Minibinder variants against large ribosomal subunit protein bL9

Target, large ribosomal subunit protein bL9: MKVILKEDVHGLGKAGQIINVKDGYARNFLLPRGLALIADEKNLKALEYQKKKFEEEAKKKRQDAESIAERLGALNLVIKAKAGEDQKLFGSITAKDIAEALQNQGFSIDKKQINILEPIKRLGEYEVEVKLHSNVTAKLKVNVVGE

Starting binder: STAEELFQEMLRRYLVRAIAIYIPKYLELRGQLPDEPSDEQYDEMEKELLEEIGEALIRVAEEEYDAWMAEQ

All structures and binding outcomes here came from computed models of the complex, and none was measured.

1. Binding after the replacement E46Y was predicted to be far worse than that of the starting design, the first incumbent. E46, on the binder's second helix, had formed a salt bridge with target R27 and rested against target I38. With tyrosine there, the binder could not be placed reliably. The likely cause was the loss of a negative charge beside the arginine, perhaps compounded by the bulk of the ring.

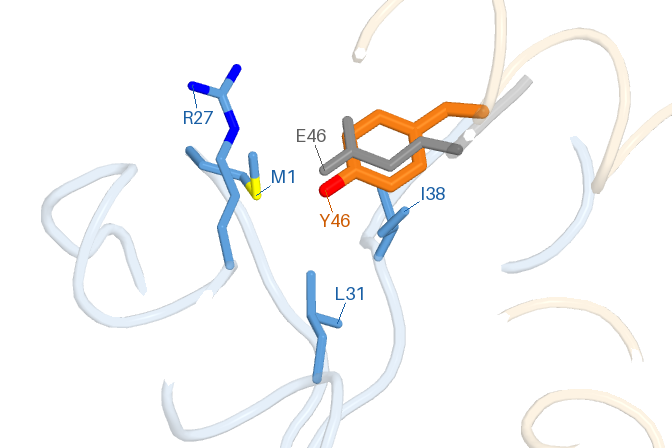
E46Y with target M1, R27, L31 and I38, showing the old side chain in gray, the new one in orange and target residues in blue. These views use one predicted model apiece and draw its polar contacts as dashes; a bond that most other predictions lack is treated as absent in the text.

2. I19Y was modelled as probably a neutral change, and the incumbent stayed. On the first helix, I19 had touched target K6, G34 and L37. Tyrosine kept K6 and G34 but left L37, while binder I23 lost target G34 and binder Y26 lost target P32. The large ring may have covered enough surface to offset these losses.

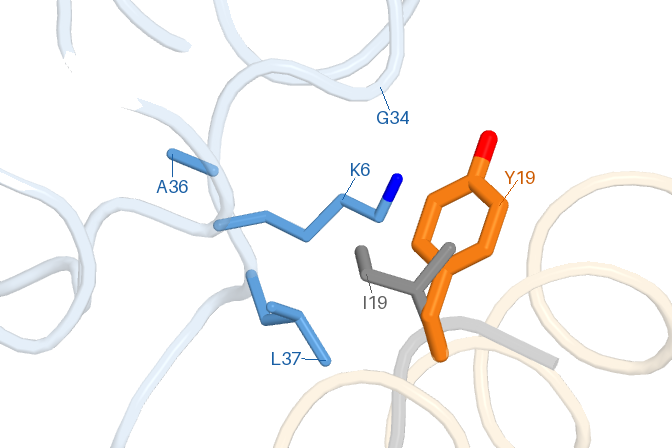
I19Y beside target K6, G34, A36 and L37.

3. The predicted outcome for A3Q, with the incumbent as the point of comparison, was a loss. A3, near the start of the first helix, had sat against target E55, and the glutamine variant gave no dependable bound arrangement. A methyl group needs little room, so the longer side chain may not have fitted this close to the target helix.

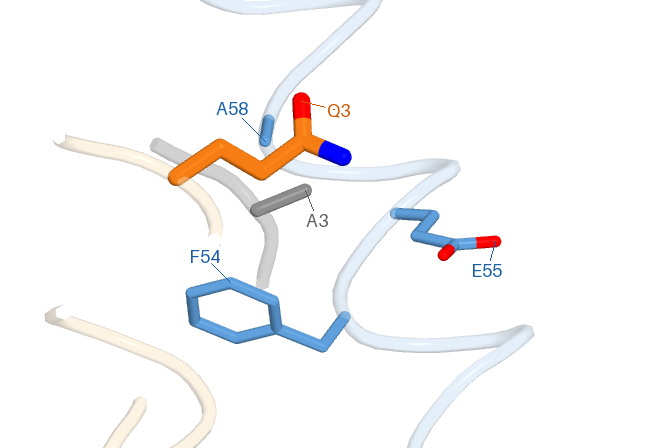
A3Q with target F54, E55 and A58.

4. After Y14F, binding was expected to be far weaker than the incumbent's. Y14, on the first helix, had hydrogen-bonded to target N43 and lain against target L47. The variant's position on the target was uncertain. Because phenylalanine lacks only the hydroxyl, the result suggested that this polar tip mattered and that the ring alone was not enough.

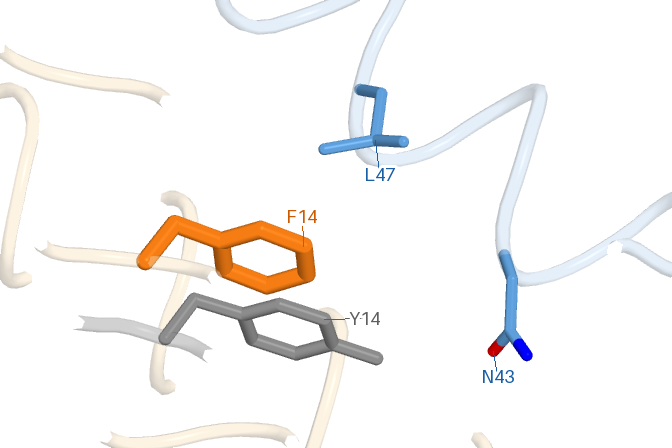
Y14F next to target N43 and L47.

5. Y65M registered in the predictions as probably neutral and was not kept. Y65, on the second helix, had contacted target Q50, K53 and F54. Methionine reached Q50 and F54 but not K53, and binder M10 lost its own contacts with target Q50 and F54. A flexible nonpolar chain could apparently do much of the ring's work.

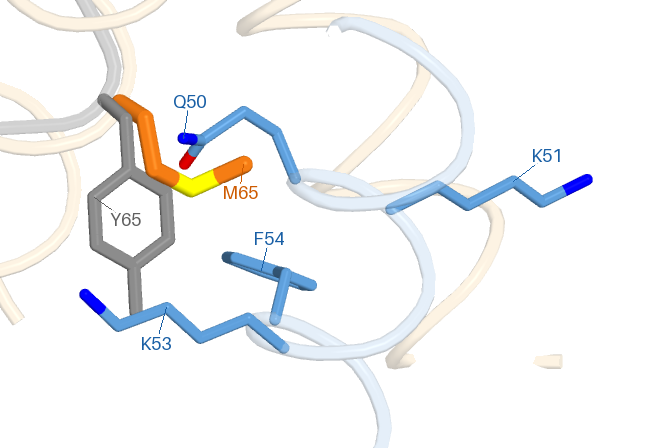
Y65M among target Q50, K51, K53 and F54.

6. Set against the incumbent, I19N was a computed loss. Where isoleucine had met target K6, G34 and L37, asparagine met only K6. Binder M10, I23 and Y26 also parted from target Q50, G34 and P32, respectively. The I23 and Y26 losses had been tolerated in step 2, so the likelier explanation was that a small polar amide covered this patch less well than isoleucine or tyrosine.

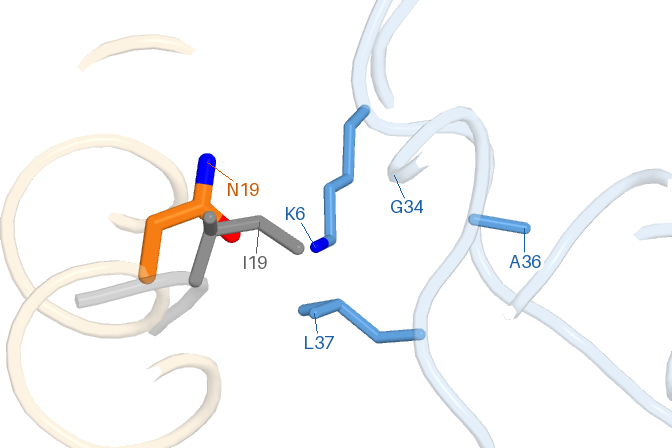
I19N beside target K6, G34, A36 and L37.

7. Binding after E62Q was predicted to fall far below that of the incumbent. E62, on the second helix, had only grazed target Q50, yet the variant yielded no trustworthy complex. Direct contacts did not explain this. Glutamine keeps the shape of glutamate without its charge, so a longer-range electrostatic role was possible.

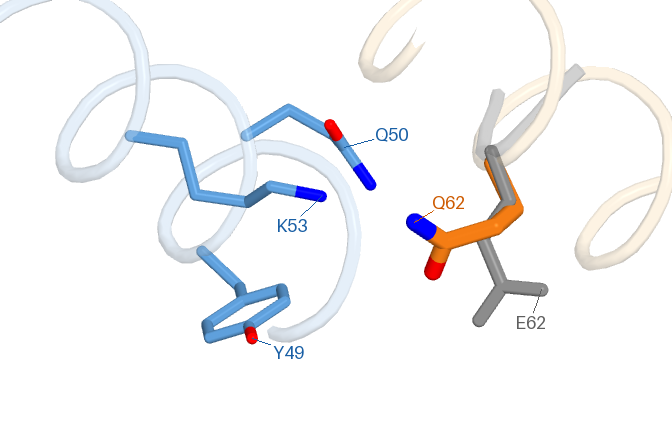
E62Q laid onto the earlier design's pose, with target Y49, Q50 and K53.

8. A3L probably made a far worse binder, according to the model. Alanine's contact with target E55 gave way to a complex too uncertain to read. With polar glutamine and nonpolar leucine both disfavored here, size seemed a more likely problem than polarity.

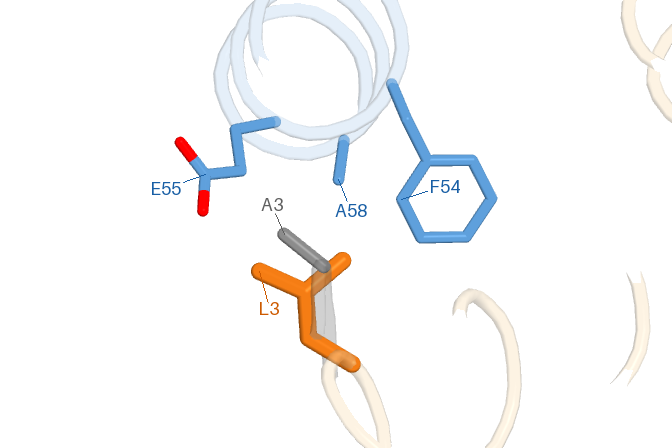
A3L with target F54, E55 and A58.

9. For F7E, the predicted outcome relative to the incumbent was a heavy loss. F7, on the first helix, had nestled against target Q50, K51 and F54, and no reliable placement emerged with glutamate. An aromatic ring can pair with another ring and with the carbon stretches of glutamine and lysine. A carboxylate presumably gave up that packing and was costly to bury, even near a lysine.

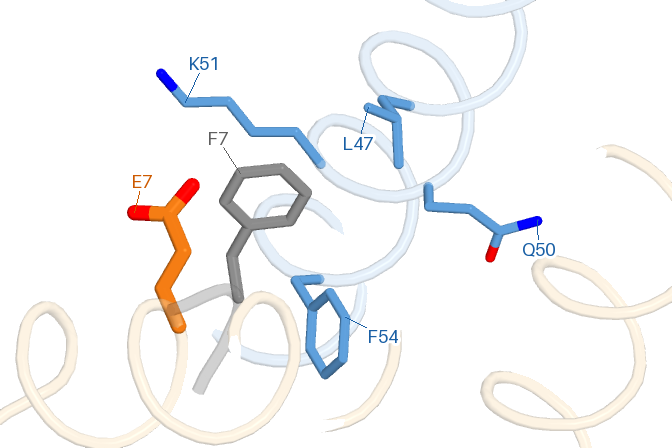
F7E laid onto the earlier design's pose, with target L47, Q50, K51 and F54.

10. Modelled binding after A61G was on par with that of the incumbent, so alanine remained. A61, on the second helix, had been in marginal contact with target L47 and Q50. Glycine made a backbone hydrogen bond to Q50, and binder M69 gained contact with target F54. Glycine's low helix propensity may have cancelled any benefit.

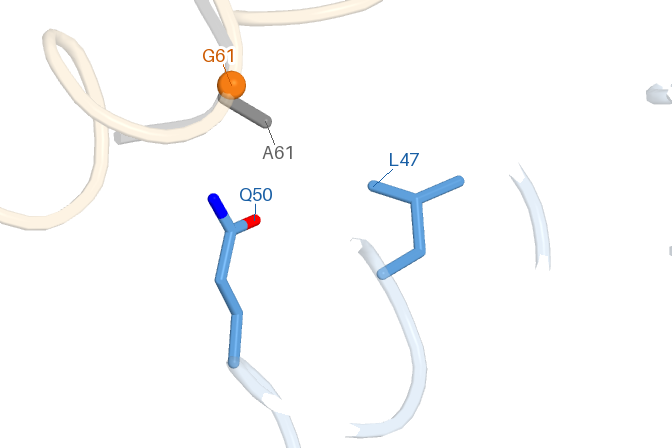
A61G near target L47 and Q50.

11. I23R was predicted as probably a better binder and became the incumbent. I23, on the first helix, had touched target G34. Arginine kept that contact, lay along target R33 and hydrogen-bonded to the backbone of target P32. Nearby, binder Y22 gained target I38, binder L27 gained target P32, and binder Y26 formed a hydrogen bond to the backbone of target R27. A long hydrogen-bond donor suits the exposed carbonyls at the end of a helix, and it may have settled this whole stretch against the target.

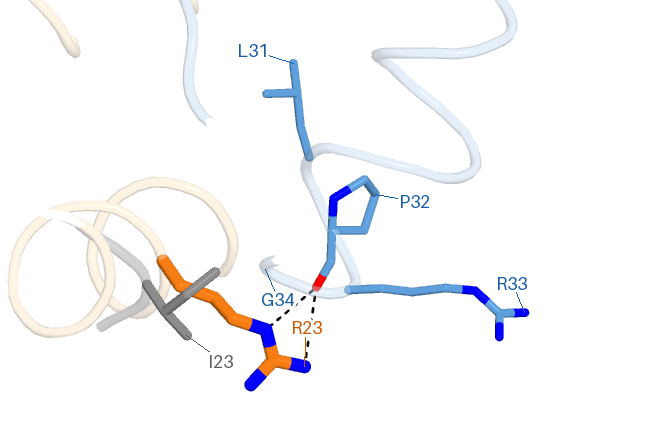
I23R with target L31, P32, R33 and G34.

12. Compared with the incumbent, now carrying R23, E4D was a wash in predicted binding and was not adopted. E4, early in the first helix, had formed a salt bridge with target K51. The shorter aspartate lost it and sat near the like charge of target E55. That this cost nothing evident suggested the salt bridge contributed little, as is common for ion pairs exposed to water.

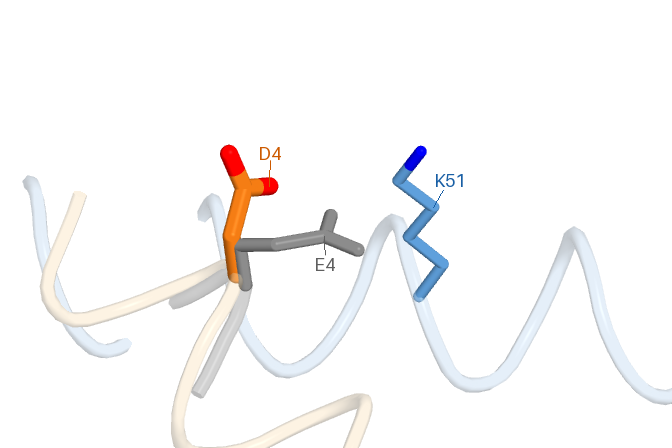
E4D next to target K51.

13. Binding after L15Y was computed to be worse than the incumbent's. L15, on the first helix, had leaned on target I4 and K6. Tyrosine retained both and extended to target G16 and L37, but binder L11 lost target G16 and L47, and binder M10 lost target Q50. The ring seemed to win its contacts at the expense of its neighbors.

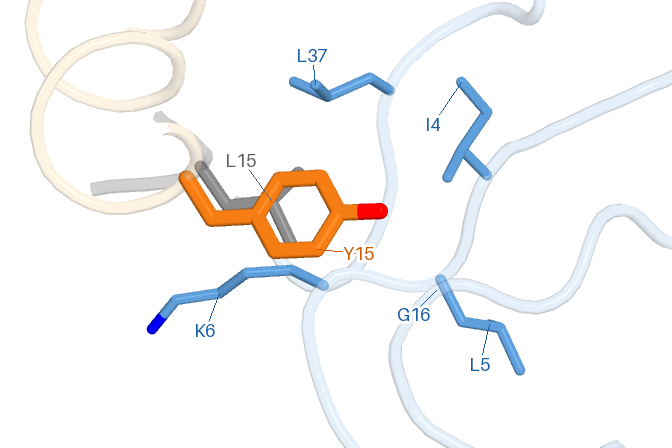
L15Y among target I4, L5, K6, G16 and L37.

14. L15Q came out of the modelling as probably a poorer binder. Glutamine stayed against target K6 and hydrogen-bonded to the backbone of target L5, but gave up leucine's contact with target I4. Binder L57 also lost target N43. Together with step 13, this pointed to a preference for a medium-sized nonpolar side chain, for which a new hydrogen bond was no substitute.

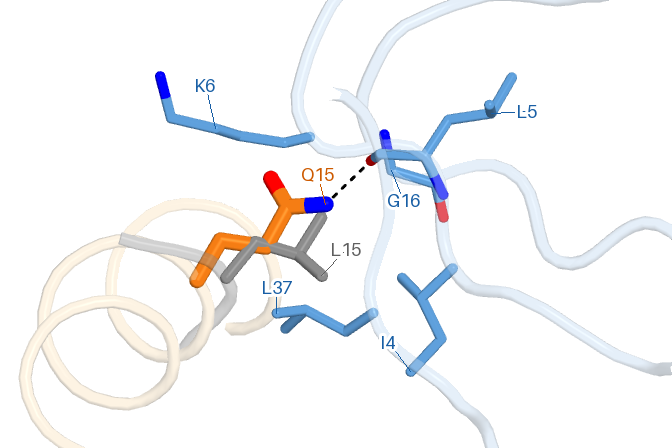
L15Q among target I4, L5, K6, G16 and L37.

15. The expected result of A18Y, taking the incumbent as reference, was a loss. A18, on the first helix, had only brushed target L37, whereas tyrosine pressed against both L37 and target N43. These added contacts did not explain the decline, although fitting a large ring into a space suited to alanine might have introduced strain.

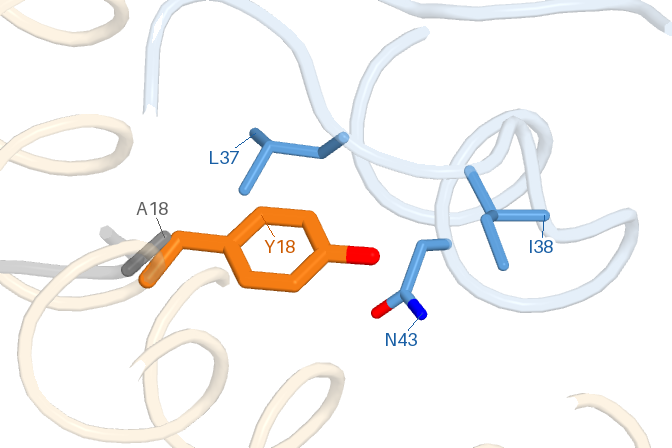
A18Y with target L37, I38 and N43.

16. Predicted binding after W68V was better than that of the incumbent, and the replacement was carried forward with I23R. At this position late in the second helix, both tryptophan and valine touched target F54. With valine, binder A3 and M69 also reached F54, while binder L57 lost target N43. Removing the bulky indole may have let the binder close more snugly around the target's ring.

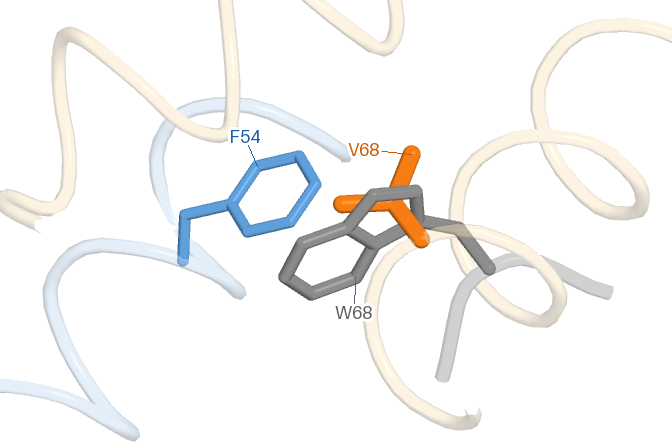
W68V beside target F54.

17. Y65W was modelled as probably a weaker binder than the new incumbent. Tryptophan met target Q50, K53 and F54 just as tyrosine had, so the contacts gave no explanation. Since methionine had been tolerated in step 5, albeit in an earlier design, the larger rigid ring may simply have been harder to accommodate.

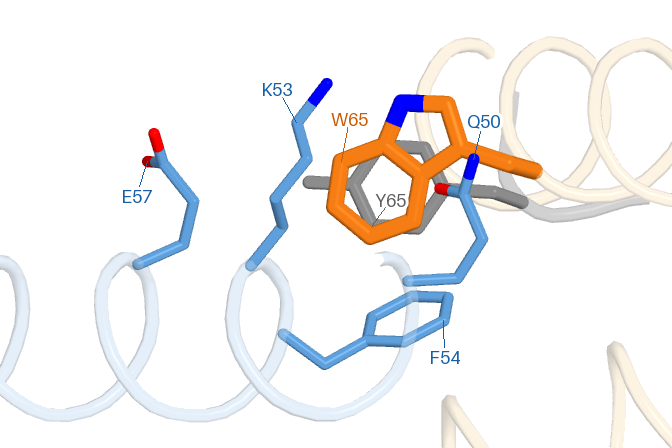
Y65W with target Q50, K53, F54 and E57.

18. Weighed against the incumbent, F7Y was a predicted wash, and phenylalanine was retained. Both rings lay against target K51 and F54. In light of step 9, the position appeared to need a ring's packing surface while tolerating an added hydroxyl.

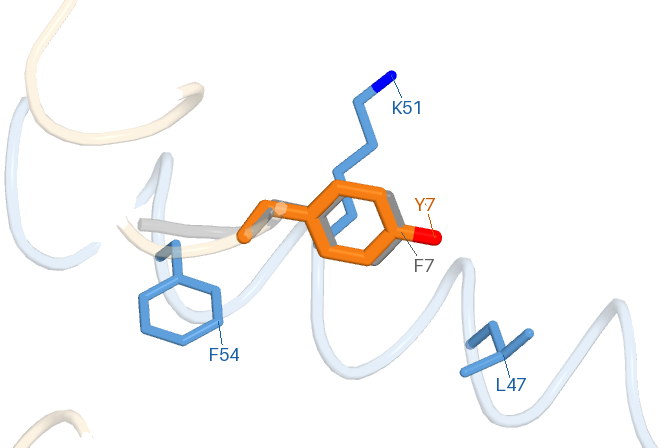
F7Y with target L47, K51 and F54.

The best design of the series carried I23R and W68V, and its predicted binding was far better than that of the start, with a confidently modelled interface.

Final binder: STAEELFQEMLRRYLVRAIAIYRPKYLELRGQLPDEPSDEQYDEMEKELLEEIGEALIRVAEEEYDAVMAEQ

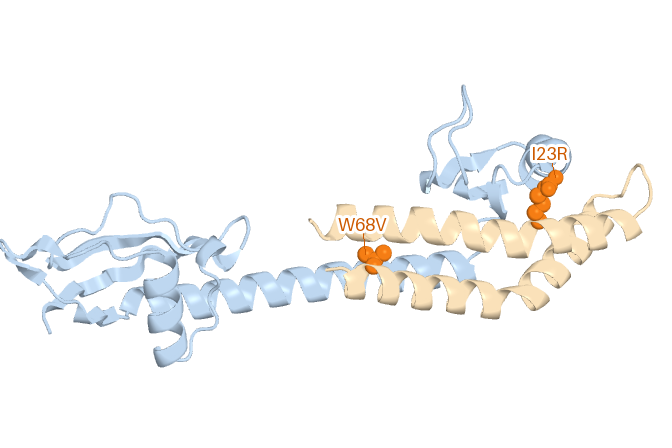
The whole final complex, with the target in pale blue, the binder in pale orange and the side chains changed by I23R and W68V as orange spheres.

The predictions favored a binder that surrounded target F54 with well-fitted, largely nonpolar side chains, supplied here by A3, L6, F7, M10, Y65, V68 and M69. Binder position 3 did best small, and position 7 aromatic. Position 65 accepted tyrosine or methionine, and position 68 preferred valine, with tryptophan the poorer choice at both. Along the middle of the first helix, the models favored tyrosine at 14 against target L47, leucine at 15 against target I4 and K6, alanine at 18, and a substantial packing residue such as isoleucine at 19. The hydroxyl of binder Y14 appeared important in the starting design, although its hydrogen bond to target N43 was absent from the final model.

Among polar groups, the predictions favored arginine at binder position 23, reaching the backbone of target P32, and glutamate at 46, which joined binder D39 and D43 around target R27. They also favored glutamate at 62 despite its slight contact, whereas the salt bridge from position 4 seemed dispensable. The changes to avoid were removing the charge at 46 or 62, putting an acid at 7, placing polar amides at 15 or 19, and adding bulk at 3, 15 or 18, even where a larger side chain touched more of the target.